# Shaping a minibinder against an LprI family protein

The target is a *Novosphingobium* protein of the LprI family of lysozyme inhibitors. The site in question is mostly helical, with a few loop residues, and mixes nonpolar side chains with polar and charged ones.

Target sequence: MILAPLLLLAATPTQAFNDPAAPCRSASTTYDMVHCYADALGREDKALNAVYARIVRVLNGPERTGLVNAERAWVSFRDSQCSAEFALYGGGTGGPPAELVCRWKLTRERSASLRQSYGWVLKQRER

Starting minibinder, 93 residues: MRRRRFRRRYRRLYRKFRRMEPVFEEHLKEHPDDGDLNGYVFHMYVVLRTKFRSARSTPRIPTDSDIERILYRYRRYAGLRRLVDRLLRVLRE

Predicted starting complex, target first:
Amino acid sequence: MILAPLLLLAATPTQAFNDPAAPCRSASTTYDMVHCYADALGREDKALNAVYARIVRVLNGPERTGLVNAERAWVSFRDSQCSAEFALYGGGTGGPPAELVCRWKLTRERSASLRQSYGWVLKQRER
Amino acid sequence: MRRRRFRRRYRRLYRKFRRMEPVFEEHLKEHPDDGDLNGYVFHMYVVLRTKFRSARSTPRIPTDSDIERILYRYRRYAGLRRLVDRLLRVLRE
């Protein structure tokens, strides 16, 4: 039984751009990865902006102020987190794709979180 | 936030970004064979582009100081100092 050594190797953290669920896994160069993730991030930014705008339109004043403040804090968190991940590469070629994957992942997760928290509000109030 | 004032301010900021694009293009033409450097150049371009585009979804349009902070992140890498200084001059015009 040698499953434990294999499981320990499989449990080793992988870089985000090597995650099986990540887009752009077929890109073969750093430059191609950066271009591909830039497109993927652009799509996720558009999706986040769209769901955020829908929610803001149906909120009252205090509710809107709260969400606006939360989104401002989230943008700051995203920028800081992804800069910290970029810095791990010390100027190496993995830095640019890693930061874009970070931005892509956090933006996708933010959209999902907004849909989860506010979806019922949209169902009730939209129209 | 008033949509008309927001749109005017956003357009002015985006025009600054548009003036940066030829600076990026010129740099890439000057360094066609440096794939690692050009990966960083394009990454800087994408980070700036994303910052300008996300301004439509947040209540705060980026300031010149916000953009300077992004550009200074790259200034310390070898080969990028001149490019960053050119972009800073565009920002400050």

All structures here are predicted, and each effect on binding is a computed judgement of the modelled interface, not a measurement. Every step mutates the best design so far, the parent, and is compared with it. The starting design has no reliable placement on the target.

## Step 1: T50V + Y77R

After T50V + Y77R, the binder is predicted to bind more loosely. Valine replaces a hydroxyl with a methyl in the binder's helix 2, and arginine puts a charge in place of a loop aromatic. Neither parent nor variant docks convincingly, so no contact explains the loss. Both mutations are dropped.

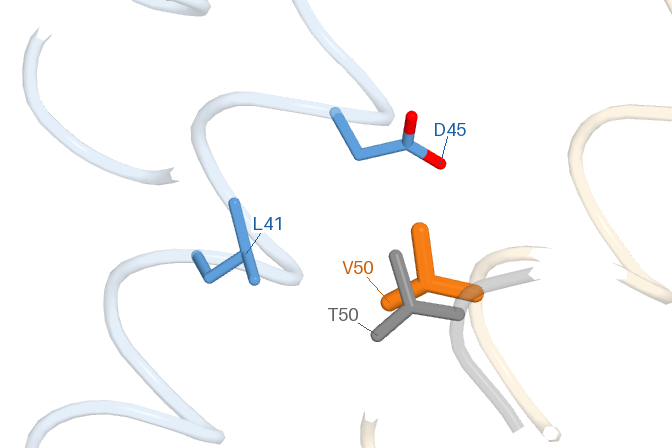
Binder mutation T50V, with the old side chain in gray, the new one in orange, and target L41 and D45 in blue. Dashes in these pictures mark polar contacts in a single prediction; the discussion ignores those that don't recur across predictions.

## Step 2: R49W

The predicted affinity of the R49W variant comes out behind the parent's. Helix 2 gives up a positive charge for a large indole. Tryptophan can bury a lot of surface, but the binder still finds no definite seat, and the parent stays.

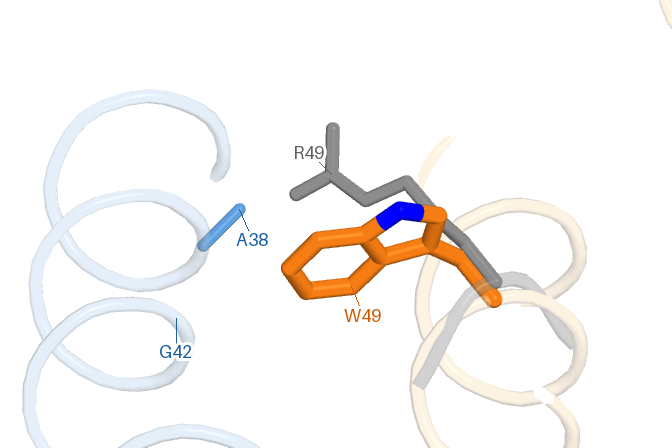
Binder mutation R49W with target A38 and G42.

## Step 3: D36R + R49Y

D36R + R49Y on the binder takes computed binding down from the parent. One mutation reverses a charge in helix 2, and the other replaces an arginine farther along it with a phenol. The placement remains too uncertain to give a reason, and neither is kept.

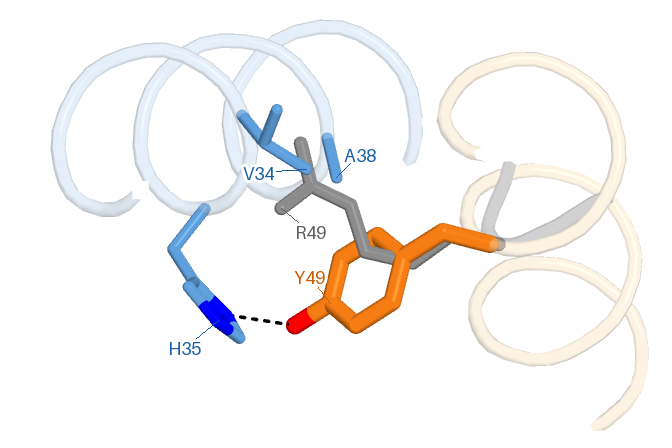
Binder mutation R49Y, with the old binder laid onto the new pose, beside target V34, H35 and A38.

## Step 4: N38L + F42M + Y74L

With N38L + F42M + Y74L, predicted binding goes down. Helix 2 trades an amide for leucine and a ring for flexible methionine, while helix 3 loses a tyrosine. There is no trustworthy interface to inspect, and the three effects cannot be separated. The parent stands.

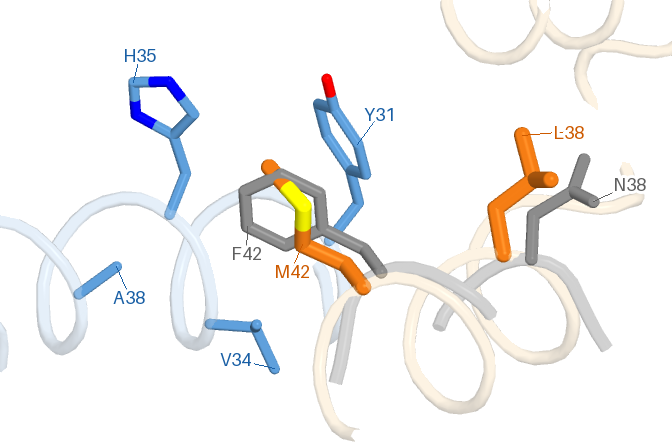
Binder mutations F42M and N38L with target Y31, V34, H35 and A38.

## Step 5: Y40A + Y74W

After Y40A + Y74W, the binder is expected to hold less tightly. The pair removes a ring from helix 2 and enlarges one in helix 3. Docking is still unresolved, leaving the cause open, and both tyrosines stay.

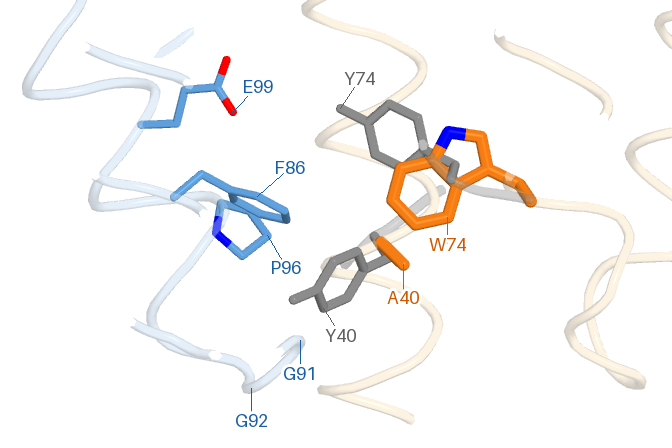
Binder mutations Y40A and Y74W with target F86, G91, G92, P96 and E99.

## Step 6: D36Q

Set against the parent, the D36Q variant falls behind in modelled affinity. Glutamine lengthens this helix 2 side chain and removes its negative charge. The aspartate may be useful, though without a settled pose I cannot name a partner for it. It is retained.

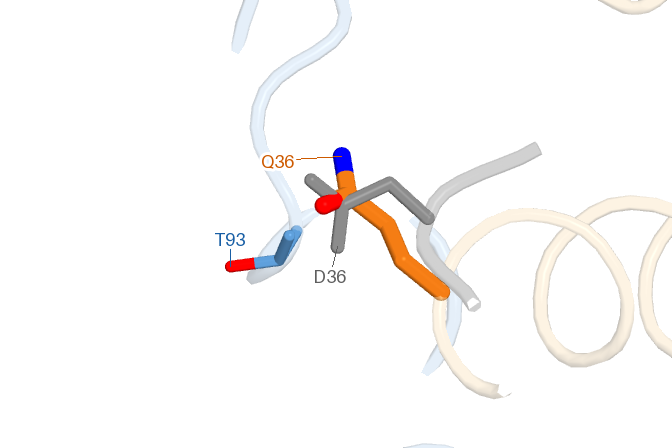
Binder mutation D36Q with target T93.

## Step 7: R49F + Y74F

R49F + Y74F on the binder lowers predicted binding relative to the parent. Helix 2 loses a charge and helix 3 a hydroxyl, and the complex stays ill defined. Tryptophan, tyrosine and phenylalanine at binder position 49 have now all appeared in losing variants, which suggests that a ring there is not what this parent lacks. The pair is discarded.

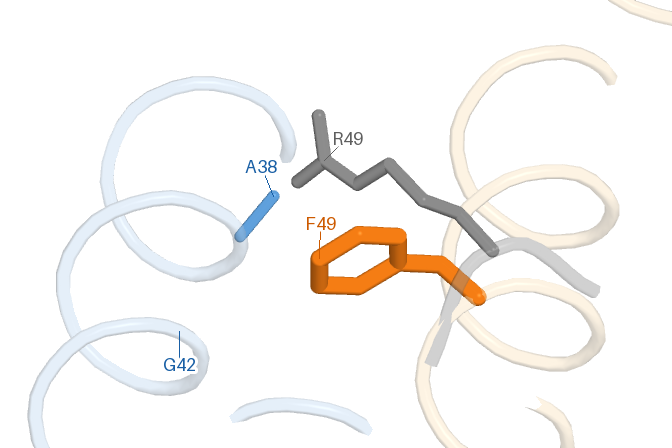
Binder mutation R49F with target A38 and G42.

## Step 8: D36E + H43Q

For D36E + H43Q, computed binding drops. Both lie in helix 2: glutamate carries the same charge one carbon farther out, and glutamine keeps hydrogen-bonding groups but gives up the ring. No dependable contacts account for the result, and the starting design remains the parent.

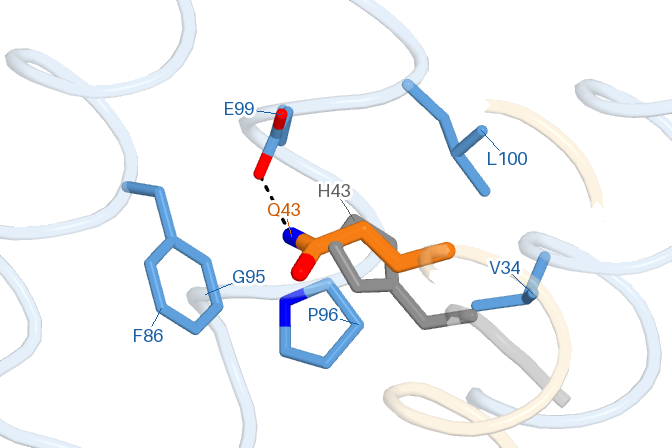
Binder mutation H43Q with target V34, F86, G95, P96, E99 and L100.

## Step 9: F42L

After F42L, the binder is predicted to bind far more tightly. It now takes a well-defined pose, with L42 in helix 2 resting against target Y31, V34 and H35. These share one face of a target helix, presenting two rings and a small branched side chain.

Phenylalanine is hydrophobic too, so I infer that shape makes the difference: compact leucine may nestle where a rigid ring cannot. Methionine did not produce this pose in step 4, although it came with other mutations. F42L is carried forward.

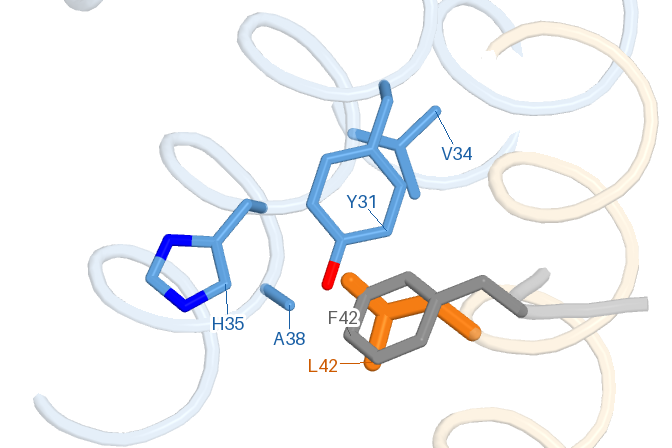
Binder mutation F42L with target Y31, V34, H35 and A38.

## Step 10: K51R + T58L

The predicted affinity of the K51R + T58L variant trails that of the new parent. In helix 2, binder K51 forms a salt bridge with target D79, whereas arginine only grazes it despite having the same charge. Binder T58 lies against target R72 and V75, with a hydrogen bond from its backbone to R72; leucine exchanges all this for contact with target E71.

Nearby, binder S54 loses target V75, and binder S57 loses its packing and backbone hydrogen bond with target Y52. This end of the helix seems to loosen, and either mutation could be responsible. Neither is kept.

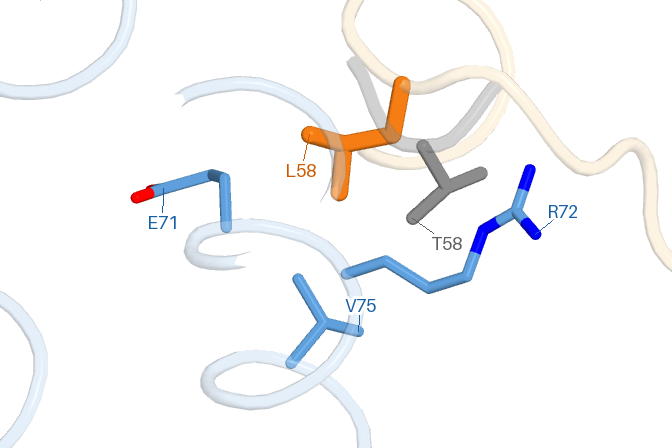
Binder mutation T58L with target E71, R72 and V75.

## Step 11: G39M

G39M on the binder sends modelled binding far below the parent's. The glycine, in helix 2, sits just within reach of target Y31, V34 and P96. Methionine presses on target T30, M33 and P96, and the binder moves.

Binder N38 slides from target Y31 to T30, while binder L42 leaves target Y31 and H35 for Y37 and L100. Apparently there is too little room for a long side chain, and making room disrupts the leucine's fit. Glycine stays.

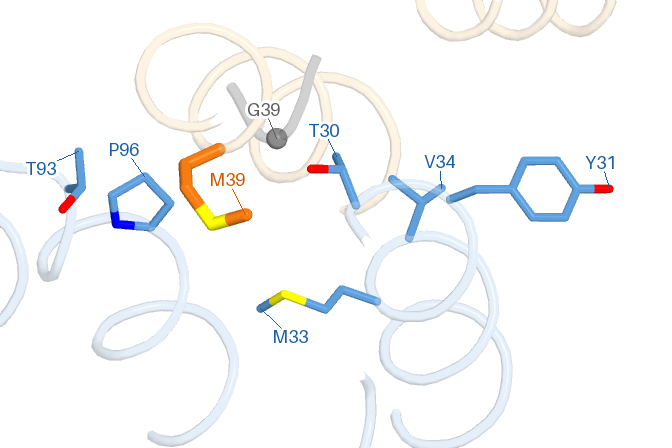
Binder mutation G39M with target T30, Y31, M33, V34, T93 and P96.

## Step 12: G35W + L42Y

With G35W + L42Y, predicted binding falls steeply. In the parent, binder G35 brushes target Y31 and binder L42 sits on target Y31, V34 and H35. With bulky rings at both helix 2 positions, there is no longer a credible pose. Tyrosine resembles the phenylalanine removed in step 9, which makes it a suspect, but the tryptophan could equally crowd target Y31. Both are dropped.

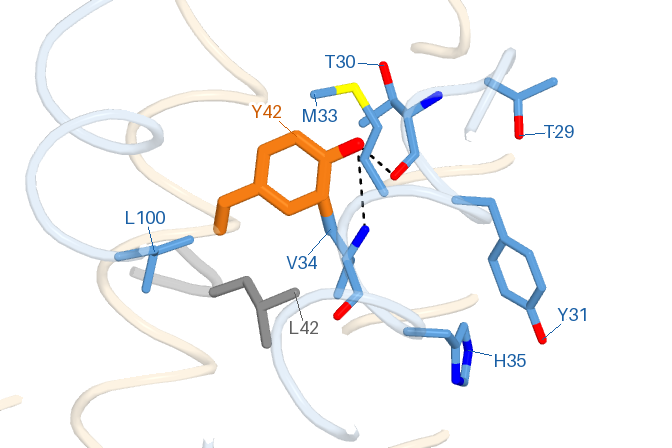
Binder mutation L42Y with target T29, T30, Y31, M33, V34, H35 and L100.

## Step 13: N38K + P59G

After N38K + P59G, the binder is expected to bind much more tightly. In helix 2, K38 leans on target Y31 as the asparagine did, and its longer hydrocarbon stem may suit the ring. In the following loop, G59 makes only glancing contact with target R72, as did the proline.

The clearer changes are elsewhere. Binder R60 now lies against target R72, and binder Y40 leaves target F86 to contact T93 and hydrogen-bond to its backbone. Binder V46 loses target A38. Replacing rigid proline with glycine may let the loop settle, but neither mutation is tested alone. Both join the parent.

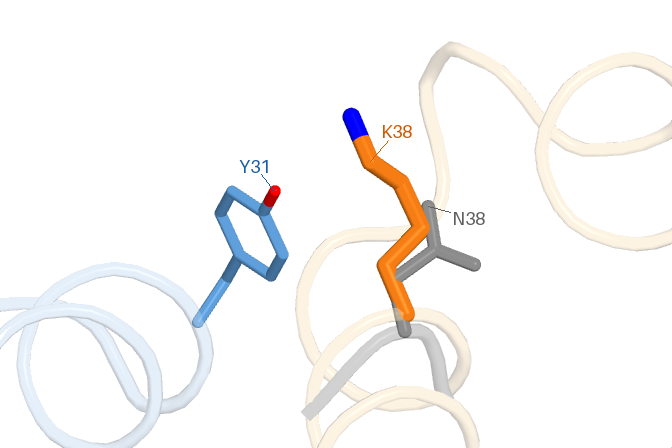
Binder mutation N38K with target Y31.

## Step 14: G39A

The computed affinity of the G39A variant comes out about even with the parent's. The added methyl on helix 2 meets target T30, Y31 and V34, which glycine only skims. However, binder D36 loses its hydrogen bond to target T30, and binder Y40 gives up its hold on target T93 for contact with F86 and G91. Gains and losses seem to cancel. The position tolerates a methyl far better than a methionine, but the parent keeps glycine.

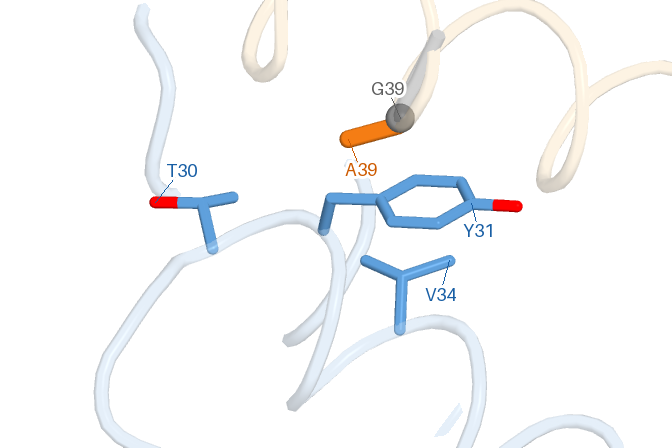
Binder mutation G39A with target T30, Y31 and V34.

## Step 15: T58Y

T58Y on the binder leaves predicted binding below the parent's. At the end of helix 2, tyrosine keeps the contact with target V75 and the backbone hydrogen bond to target R72, though it no longer packs against that arginine. It also reaches target Y52 and E71 and hydrogen-bonds to N49.

Binder S57 trades its hold on target Y52 for a hydrogen bond to N49. Binder R60 escapes the like charge of target R72 and bonds to S76, and binder Y77 bonds to the backbone of target G91. This looks like a richer interface, so the contacts do not explain the loss. The parent is unchanged.

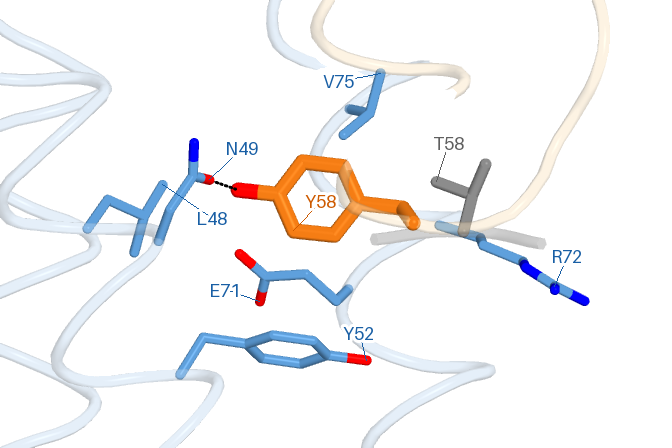
Binder mutation T58Y with target L48, N49, Y52, E71, R72 and V75.

## Step 16: G35D + T50N + T58Y

For G35D + T50N + T58Y, predicted binding goes up. The three span helix 2. Where binder G35 hardly reaches target Y31, D35 fits against target T29, T30 and Y31, hydrogen-bonding to T29 and to the backbone of the other two. A target helix begins here, and the free backbone NH groups of a first turn are natural partners for a carboxylate.

Binder T50 only brushes target L41, R78 and R103, whereas N50 hydrogen-bonds to both arginines. Binder Y58 spreads over target L48, Y52, E71 and V75, bonds to the backbone of N49 and keeps its own backbone bond to R72. Binder S57 and R60 rearrange as in step 15, and binder V46 regains target A38.

Since T58Y alone loses ground, the gain presumably depends on G35D, T50N or both. Whether tyrosine helps in their company is unknown. All three are kept.

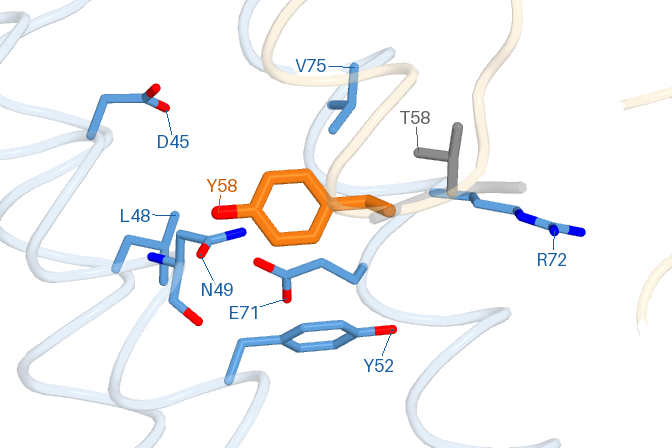
Binder mutation T58Y with target D45, L48, N49, Y52, E71, R72 and V75.

## The resulting design and what the target wants

The best design carries G35D + N38K + F42L + T50N + T58Y + P59G. Its interface is modelled with confidence, and it is predicted to bind far better than the start.

Final sequence: MRRRRFRRRYRRLYRKFRRMEPVFEEHLKEHPDDDDLKGYVLHMYVVLRNKFRSARSYGRIPTDSDIERILYRYRRYAGLRRLVDRLLRVLRE

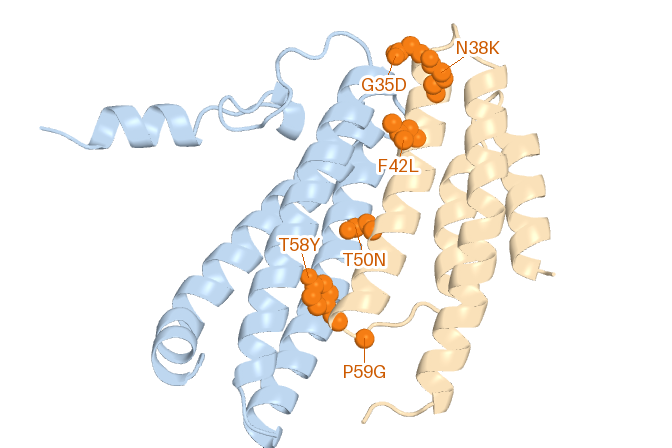
The whole final complex, with the target in pale blue, the binder in pale orange and side chains that differ from the start as orange spheres.

The predictions favor an interface carried mainly by the binder's helix 2. The clearest preference is for leucine at binder position 42, against target Y31, V34 and H35, with glycine or alanine at binder position 39. Other choices are supported only in combination: aspartate at binder position 35 to cap the target helix, asparagine at 50 facing target R78 and R103, lysine at 38 along target Y31, and a flexible glycine at 59. Tyrosine at binder position 58 covers the patch around target Y52 and V75, but shows no predicted benefit alone.

Unchanged residues complete the modelled interface. Binder D36 and Y40 hydrogen-bond to target T30 and the G91–T93 loop respectively, and binder H43 sits among target F86, P96, E99 and L100. Binder V46 adds nonpolar packing, and S54, S57 and R60 add hydrogen bonds. Binder K51 and R73 supply positive partners for target D79 and E99.

The predictions argue against a long side chain at binder position 39 and a ring at 42. Less certainly, since each came with another mutation, they disfavor tryptophan at 35, arginine at 51 and leucine at 58. Overall, they favor close fit and well-placed polar groups over added hydrophobic bulk.